Side-chain choices in a nanobody against a Spirochaetaceae nucleotidyltransferase domain

The starting design is a 121-residue nanobody (VHH) modelled against a polymerase beta nucleotidyltransferase domain-containing protein from Spirochaetaceae. Every structure and outcome here is a computed prediction, not a laboratory measurement.

Target sequence, possibly one domain of the protein: MERQEILDSISSYFEFRTDIHTVIVYGSVAGGNYGKESDVDIALASSTPLGYKGLLRMNTDLQLKLHRNIDLIDLDKAKGLIHYKIISKGLRLKYSGRELSAHMIRALDFKTDFLPQLTAMQIKRIEKTAYGS

Starting nanobody: QVQLVESGGGLVQAGGSLRLSCAASGYTFSIYRVGWFRQAPGKEREGVAAMTLSDGSTLYADSVKGRFTISRDKGKNTVYLQMDSLKPEDTATYYCAARNRENYSVNYDHWGQGTQVTVSS

Predicted starting complex, target first:
Amino acid sequence: MERQEILDSISSYFEFRTDIHTVIVYGSVAGGNYGKESDVDIALASSTPLGYKGLLRMNTDLQLKLHRNIDLIDLDKAKGLIHYKIISKGLRLKYSGRELSAHMIRALDFKTDFLPQLTAMQIKRIEKTAYGS
Amino acid sequence: QVQLVESGGGLVQAGGSLRLSCAASGYTFSIYRVGWFRQAPGKEREGVAAMTLSDGSTLYADSVKGRFTISRDKGKNTVYLQMDSLKPEDTATYYCAARNRENYSVNYDHWGQGTQVTVSS
């Protein structure tokens, strides 16, 4: 299944759902580095609380449509670097500016307050591994 | 440039039927998906039915499943919405919309001007 077909199938599944207002694909499918057996990573936000049964049903439906493992997460519960990556680099298949505004502010705060420090620590770790012991 | 023109709206009694048409013109080769939407006064616009033109796959809102059928006329650039067992709550302005292939979001690129459907009790 081609990347475009994967994205179109996800978009169609959520297109007329009124309970799910935000759908963002992230990870390898979003970046284009996916293989045929790569998981499909999807972040969702709902106007009503997402329960385990609701997530399991959507996961099952999408796995049957896409013939791939599907990783669904609740965007409202995502934190830190994963939340930042979803908001900043994810493909927004369904969204509104109103629904995303708080998430965009959180991602900006993370970028400003924490990302430079985390990046500096990772560079130090890479430099130590590559050039020293 | 794509133009969409809806037709076939009107007044009908509950239990009746109507067939809406959506005629597309202009750069129609770029159209990937056609959808029907409706908006009643004081309500948000909602999706009704959609079809992916390449493979004929369809999507229906739960409120219209089993009553409405989306179809196309191959070679005429026309998409239809057959509406059976109509109810007063189906009263709305009905819009045809089209989405280009490069747009994989739920947003549609082109919209018609709408046709009124009124279902009397």

Numbering runs sequentially along each chain, not by an antibody scheme. The binder sits across a target helix and a nearby strand. In CDR1, Tyr32 hydrogen-bonds to target Asp8 and Arg33 forms a salt bridge with target Glu15. Framework Phe37 and CDR2 Leu59 touch target Phe16. In CDR3, Tyr104 lies against target Gln4, Leu7 and Leu91, Val106 pairs its backbone with target Leu93, and Tyr108 hydrogen-bonds to Glu15.

Each trial mutates the best design so far, called the parent sequence, and is compared with it. All mutations are in the binder.

1. Y32F with R33M has a predicted effect that is strongly unfavorable for binding. These CDR1 mutations remove the hydroxyl that bonds to target Asp8 and the charge that pairs with target Glu15. The model cannot place the variant reliably, so neither loss can be singled out.

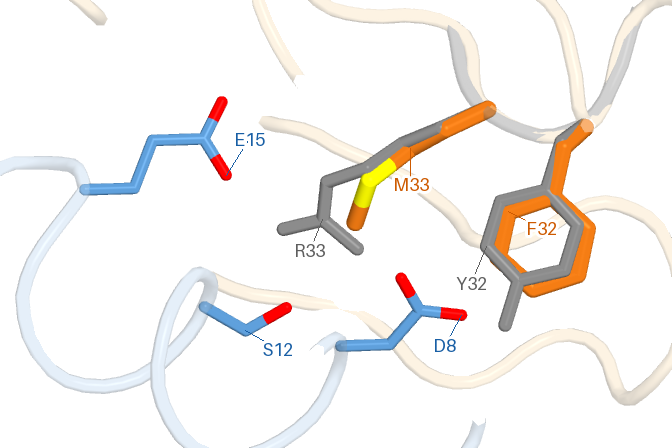
Y32F and R33M laid onto the parent's pose near target Asp8, Ser12 and Glu15, with old side chains gray, new ones orange and target residues blue. The close-ups each come from a single predicted structure, whose polar contacts are dashed; some don't hold up in repeat predictions, and the text doesn't count them.

2. Variant T28I, S105V behaves in the model as a compromised binder. CDR1 position 28 has no consistent target contact either way. In CDR3, Ser105 touches target Leu93, whereas valine touches Tyr95. Binder Ala50 and Asn107 gain contacts, but Tyr32 loses its hydrogen bond to target Asp8. This mixed exchange does not clearly explain the decline.

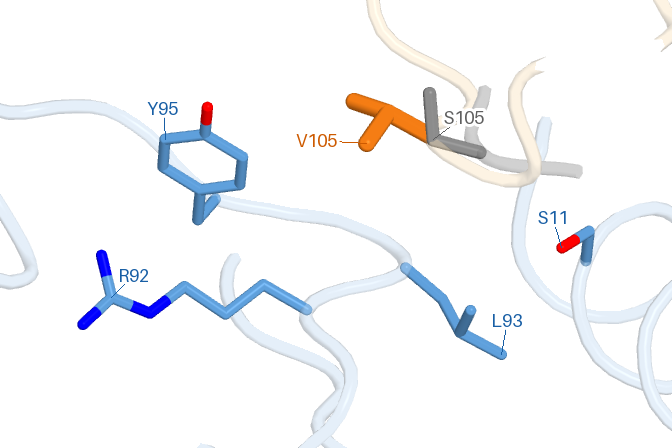
S105V with target Ser11, Arg92, Leu93 and Tyr95.

3. For L59R with S105P, the predicted binding outlook is positive. Leu59 merely rests against target Glu15 and Phe16. Arginine keeps the Phe16 contact, forms a salt bridge with Glu15 and hydrogen-bonds to the Ser12 backbone, a plausible advantage beside an acidic residue. Pro105 moves from target Leu93 to Tyr95 and may stiffen CDR3. The framework gains contacts with target Thr18 and Asp19, while binder Tyr32 and Tyr104 lose hydrogen bonds to Asp8 and Ser11, respectively. Both mutations enter the parent sequence.

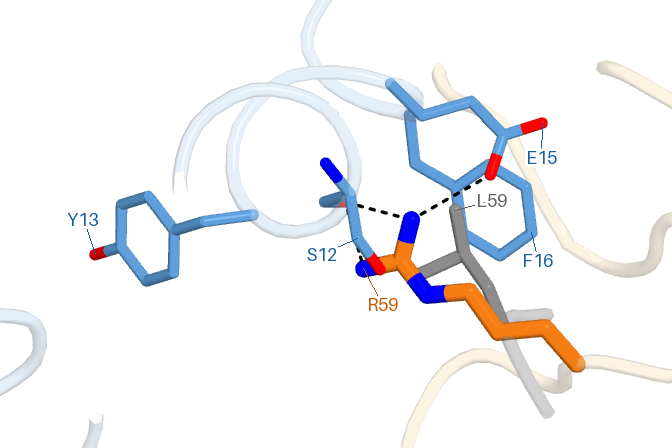
L59R with target Ser12, Tyr13, Glu15 and Phe16.

4. N107S with Y108V is predicted to be strongly unfavorable for binding. In the parent's CDR3, Asn107 touches target Lys94 and hydrogen-bonds to the Tyr95 backbone; the shorter serine only grazes that region. Valine gives up Tyr108's contact and hydrogen bond with target Glu15. Both replacements seem to lack reach, and a new salt bridge from binder Arg99 to Glu15 does not compensate.

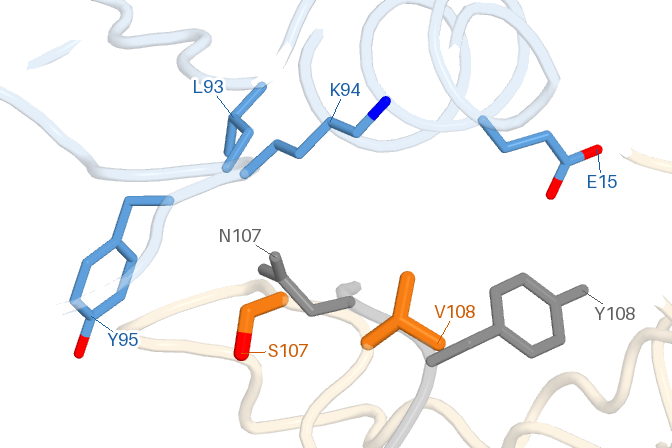
N107S and Y108V with target Glu15, Leu93, Lys94 and Tyr95.

5. Variant Y104D, V106I is modelled as a weaker binder. Tyr104 in the parent hydrogen-bonds to target Gln4 and Asp8 and lies against Leu7 and Leu93. Aspartate holds none of these contacts, probably because it is short and brings negative charge near Asp8. Ile106 keeps the backbone pairing with Leu93 and touches more of the target, including Phe14 and Lys94, so position 104 is the likelier source of the loss.

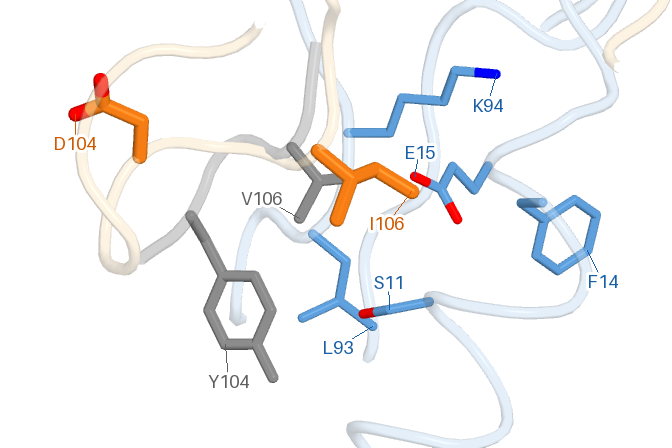
Y104D and V106I with target Ser11, Phe14, Glu15, Leu93 and Lys94, the parent laid onto the new pose.

6. For R59K with Y108F, the computed outlook for binding is positive. Lysine preserves arginine's interactions with target Ser12, Glu15 and Phe16. Phe108 loses the hydrogen bond to Glu15 but still lies against it, suggesting that the hydroxyl is dispensable. Binder Arg99 now forms a salt bridge with Glu15, while Tyr104 and Val106 add contacts with target Ser11 and Lys94, respectively. The gain belongs to the pair, and both mutations join the parent sequence.

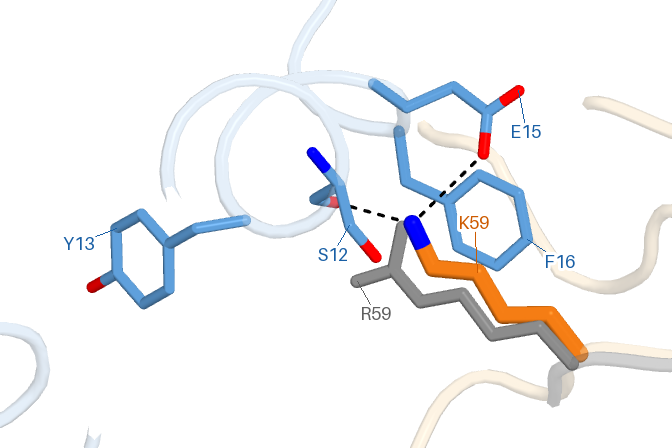
R59K with target Ser12, Tyr13, Glu15 and Phe16.

7. R99S with F108A has a strongly unfavorable predicted effect on binding. Both CDR3 positions let go of target Glu15: serine cannot replace the salt bridge, and alanine cannot replace the ring. Binder Tyr104 also loses its hydrogen bonds to target Gln4 and Asp8, suggesting that the disturbance spreads along the loop.

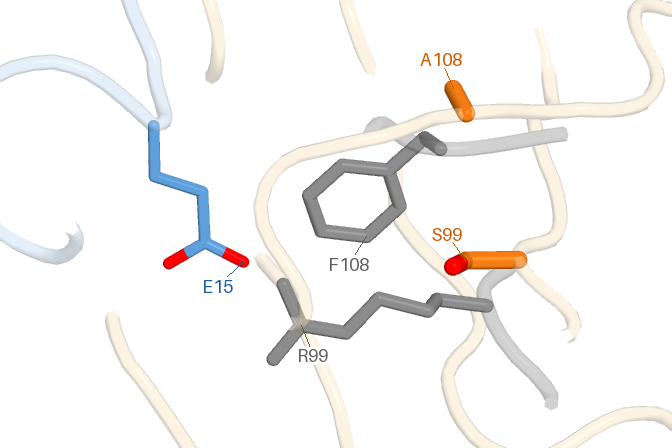
R99S and F108A with target Glu15.

8. Variant R99Q, F108I behaves computationally as a compromised binder. Neither new residue stays in contact with target Glu15, and binder Tyr104 loses its bond to Gln4. The decline is milder than with serine and alanine, perhaps because more bulk remains. Still, a neutral amide and a branched aliphatic side chain seem poor substitutes for a charge and a flat ring.

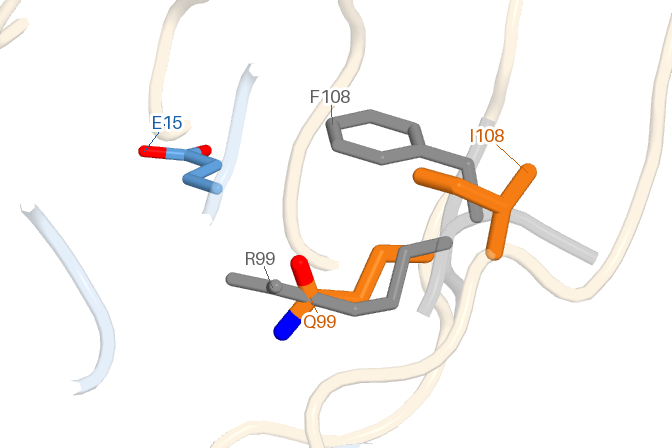
R99Q and F108I with target Glu15.

9. For R33I with N107Y, the predicted binding outlook is strongly negative. Isoleucine loses Arg33's salt bridge and contact with target Glu15. Tyr107 only brushes target Tyr95, giving up asparagine's hydrogen bond to that backbone and its contact with Lys94. Since serine also loses these interactions, position 107 appears to need a particular fit rather than simply more size.

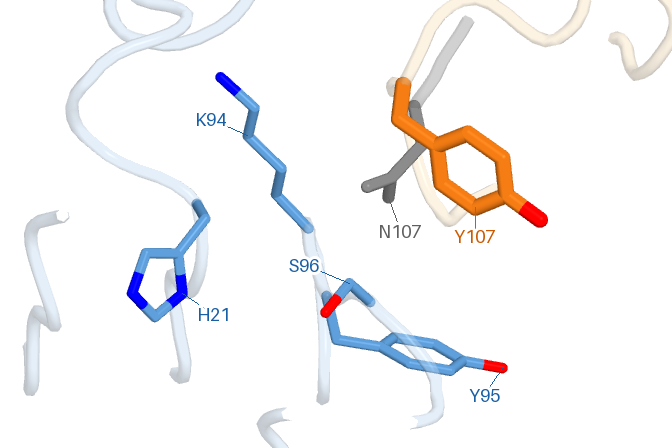
N107Y with target His21, Lys94, Tyr95 and Ser96.

10. A50I with Y104V is computed to be strongly unfavorable for binding. In CDR2, Ile50 adds target Glu15 to alanine's contact with Phe16. However, binder Phe37 loses Phe16 and Lys59 loses its bond to the Ser12 backbone, which may reflect crowding. Val104 retains only target Leu93, surrendering all of tyrosine's contacts with the helix.

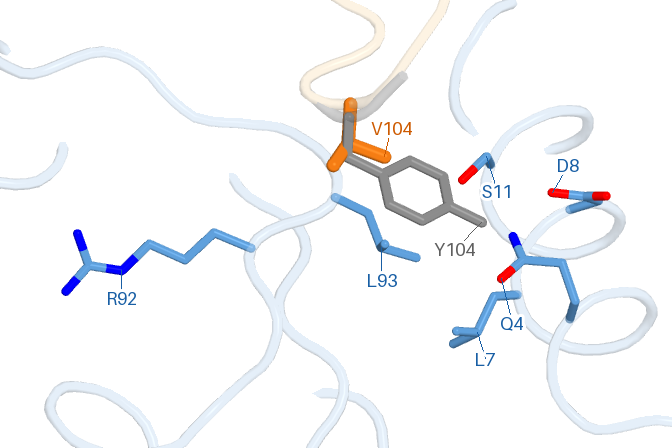
Y104V with target Gln4, Leu7, Asp8, Ser11, Arg92 and Leu93.

11. Variant R33S, P105F is modelled as a severely compromised binder. Serine removes a charge that pairs with target Glu15, and phenylalanine replaces the compact proline beside target Tyr95. No dependable pose emerges, so the new contacts are unknown and either mutation could be responsible.

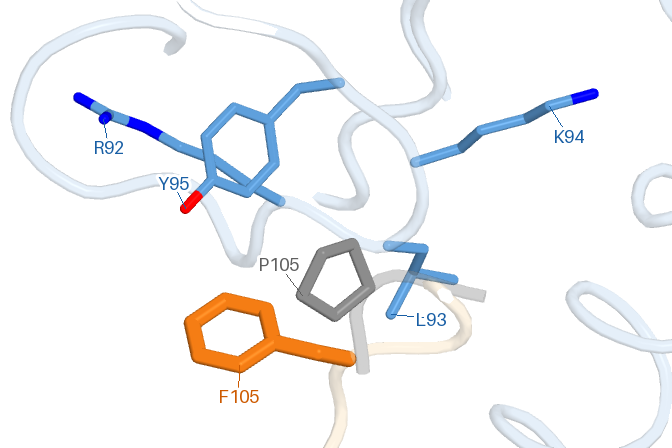
P105F with target Arg92, Leu93, Lys94 and Tyr95.

12. For N107F with F108R, the modelled outlook for binding is strongly negative. Phe107 touches target Leu93 instead of Lys94 and Tyr95, and its side chain cannot hydrogen-bond. Arg108 makes no lasting contact, so positive charge alone does not secure Glu15. The binder shifts: its Tyr32 and Arg101 engage target Asp8, while the framework loses contacts with Thr18 and Asp19.

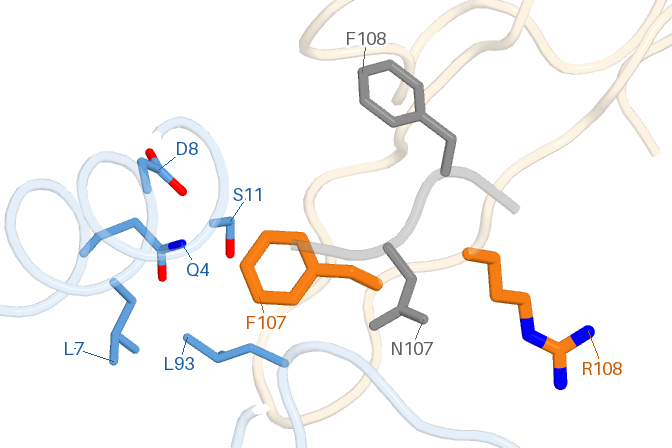
N107F and F108R with target Gln4, Leu7, Asp8, Ser11 and Leu93, the parent laid onto the new pose.

13. K59L with P105T has a predicted effect on binding that is strongly unfavorable. Restoring leucine keeps the contact with target Phe16 but removes the Glu15 salt bridge and the bond to the Ser12 backbone. Threonine still touches target Tyr95, yet neighboring binder Tyr104 loses its hold on Asp8 and Ser11. Lost charge and a looser loop may both contribute.

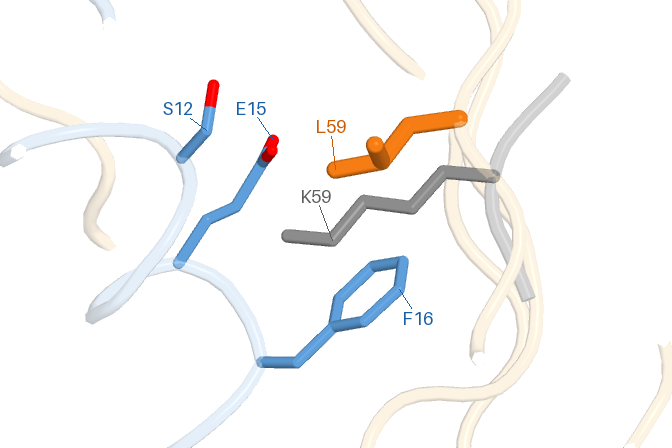
K59L with target Ser12, Glu15 and Phe16.

14. Variant Y104F, N107D behaves in the prediction as a weaker binder. Phe104 touches target Leu7, Leu91 and Leu93 but loses the hydrogen bonds to Gln4 and Asp8. Asp107, shaped much like asparagine, keeps the Lys94 contact and the bond to the Tyr95 backbone, though it otherwise touches Tyr95 less. The missing hydroxyl is the likelier cause, but the added charge cannot be excluded.

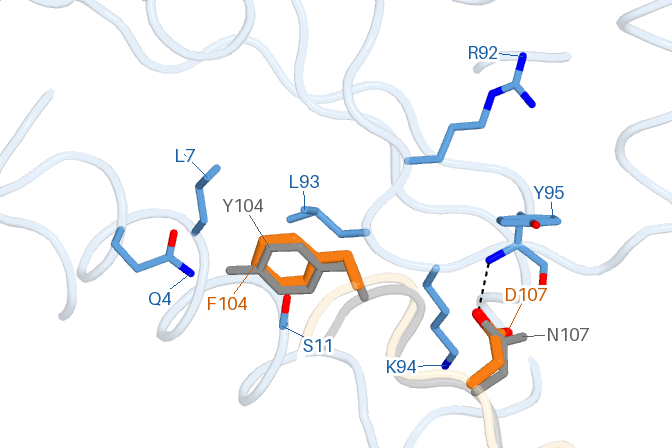
Y104F and N107D with target Gln4, Leu7, Ser11, Arg92, Leu93, Lys94 and Tyr95.

15. For R33L with Y104N, the predicted binding outlook is strongly negative. Leucine cannot form Arg33's salt bridge with target Glu15. Asparagine is polar but probably too short to span target Gln4, Asp8 and Leu93 as tyrosine does. The model finds no reliable placement for this variant.

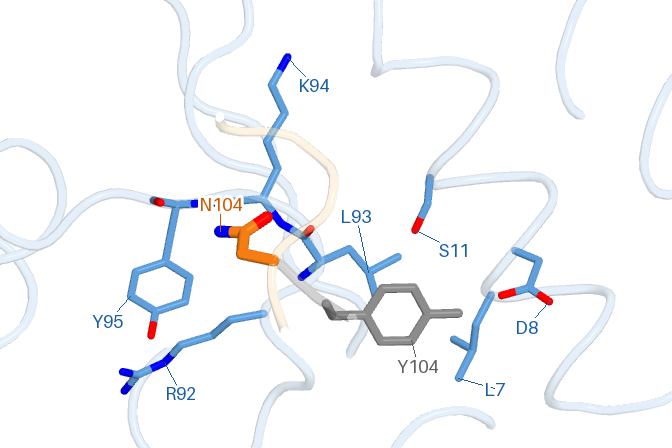
Y104N laid onto the parent's pose near target Leu7, Asp8, Ser11, Leu93 and Tyr95.

The best design overall comes from trial 6 and differs from the start by L59K, S105P and Y108F. It is predicted to bind far better than the starting design, with a confidently modelled interface.

Final nanobody: QVQLVESGGGLVQAGGSLRLSCAASGYTFSIYRVGWFRQAPGKEREGVAAMTLSDGSTKYADSVKGRFTISRDKGKNTVYLQMDSLKPEDTATYYCAARNRENYPVNFDHWGQGTQVTVSS

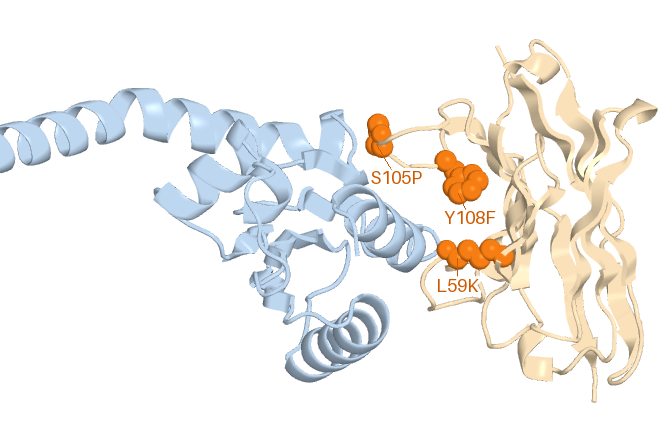
The final complex, with the target pale blue, the binder pale orange and the side chains changed by L59K, S105P and Y108F as orange spheres.

What does this target want from a binder? Because mutations come in pairs, single-position preferences remain inferences. The predictions favor positive charge around target Glu15, supplied by binder Arg33, Arg99 and a lysine or arginine at 59, with an aromatic ring alongside at 108. Next door, target Phe16 meets binder Phe37, Ala50, Lys59 and Ala61, and keeping position 50 small appears prudent.

In CDR3, the predictions favor tyrosine at 104, whose ring suits target Leu7 and Leu93 while its hydroxyl suits Gln4 and Asp8. They also favor proline at 105 beside target Tyr95, a residue such as valine at 106 that keeps the backbone pairing with Leu93, and asparagine at 107 to bond to the Tyr95 backbone. They argue against neutralizing 33, 59 or 99, replacing the tyrosine at 104, putting serine or a bulky aromatic at 107, and removing the ring at 108.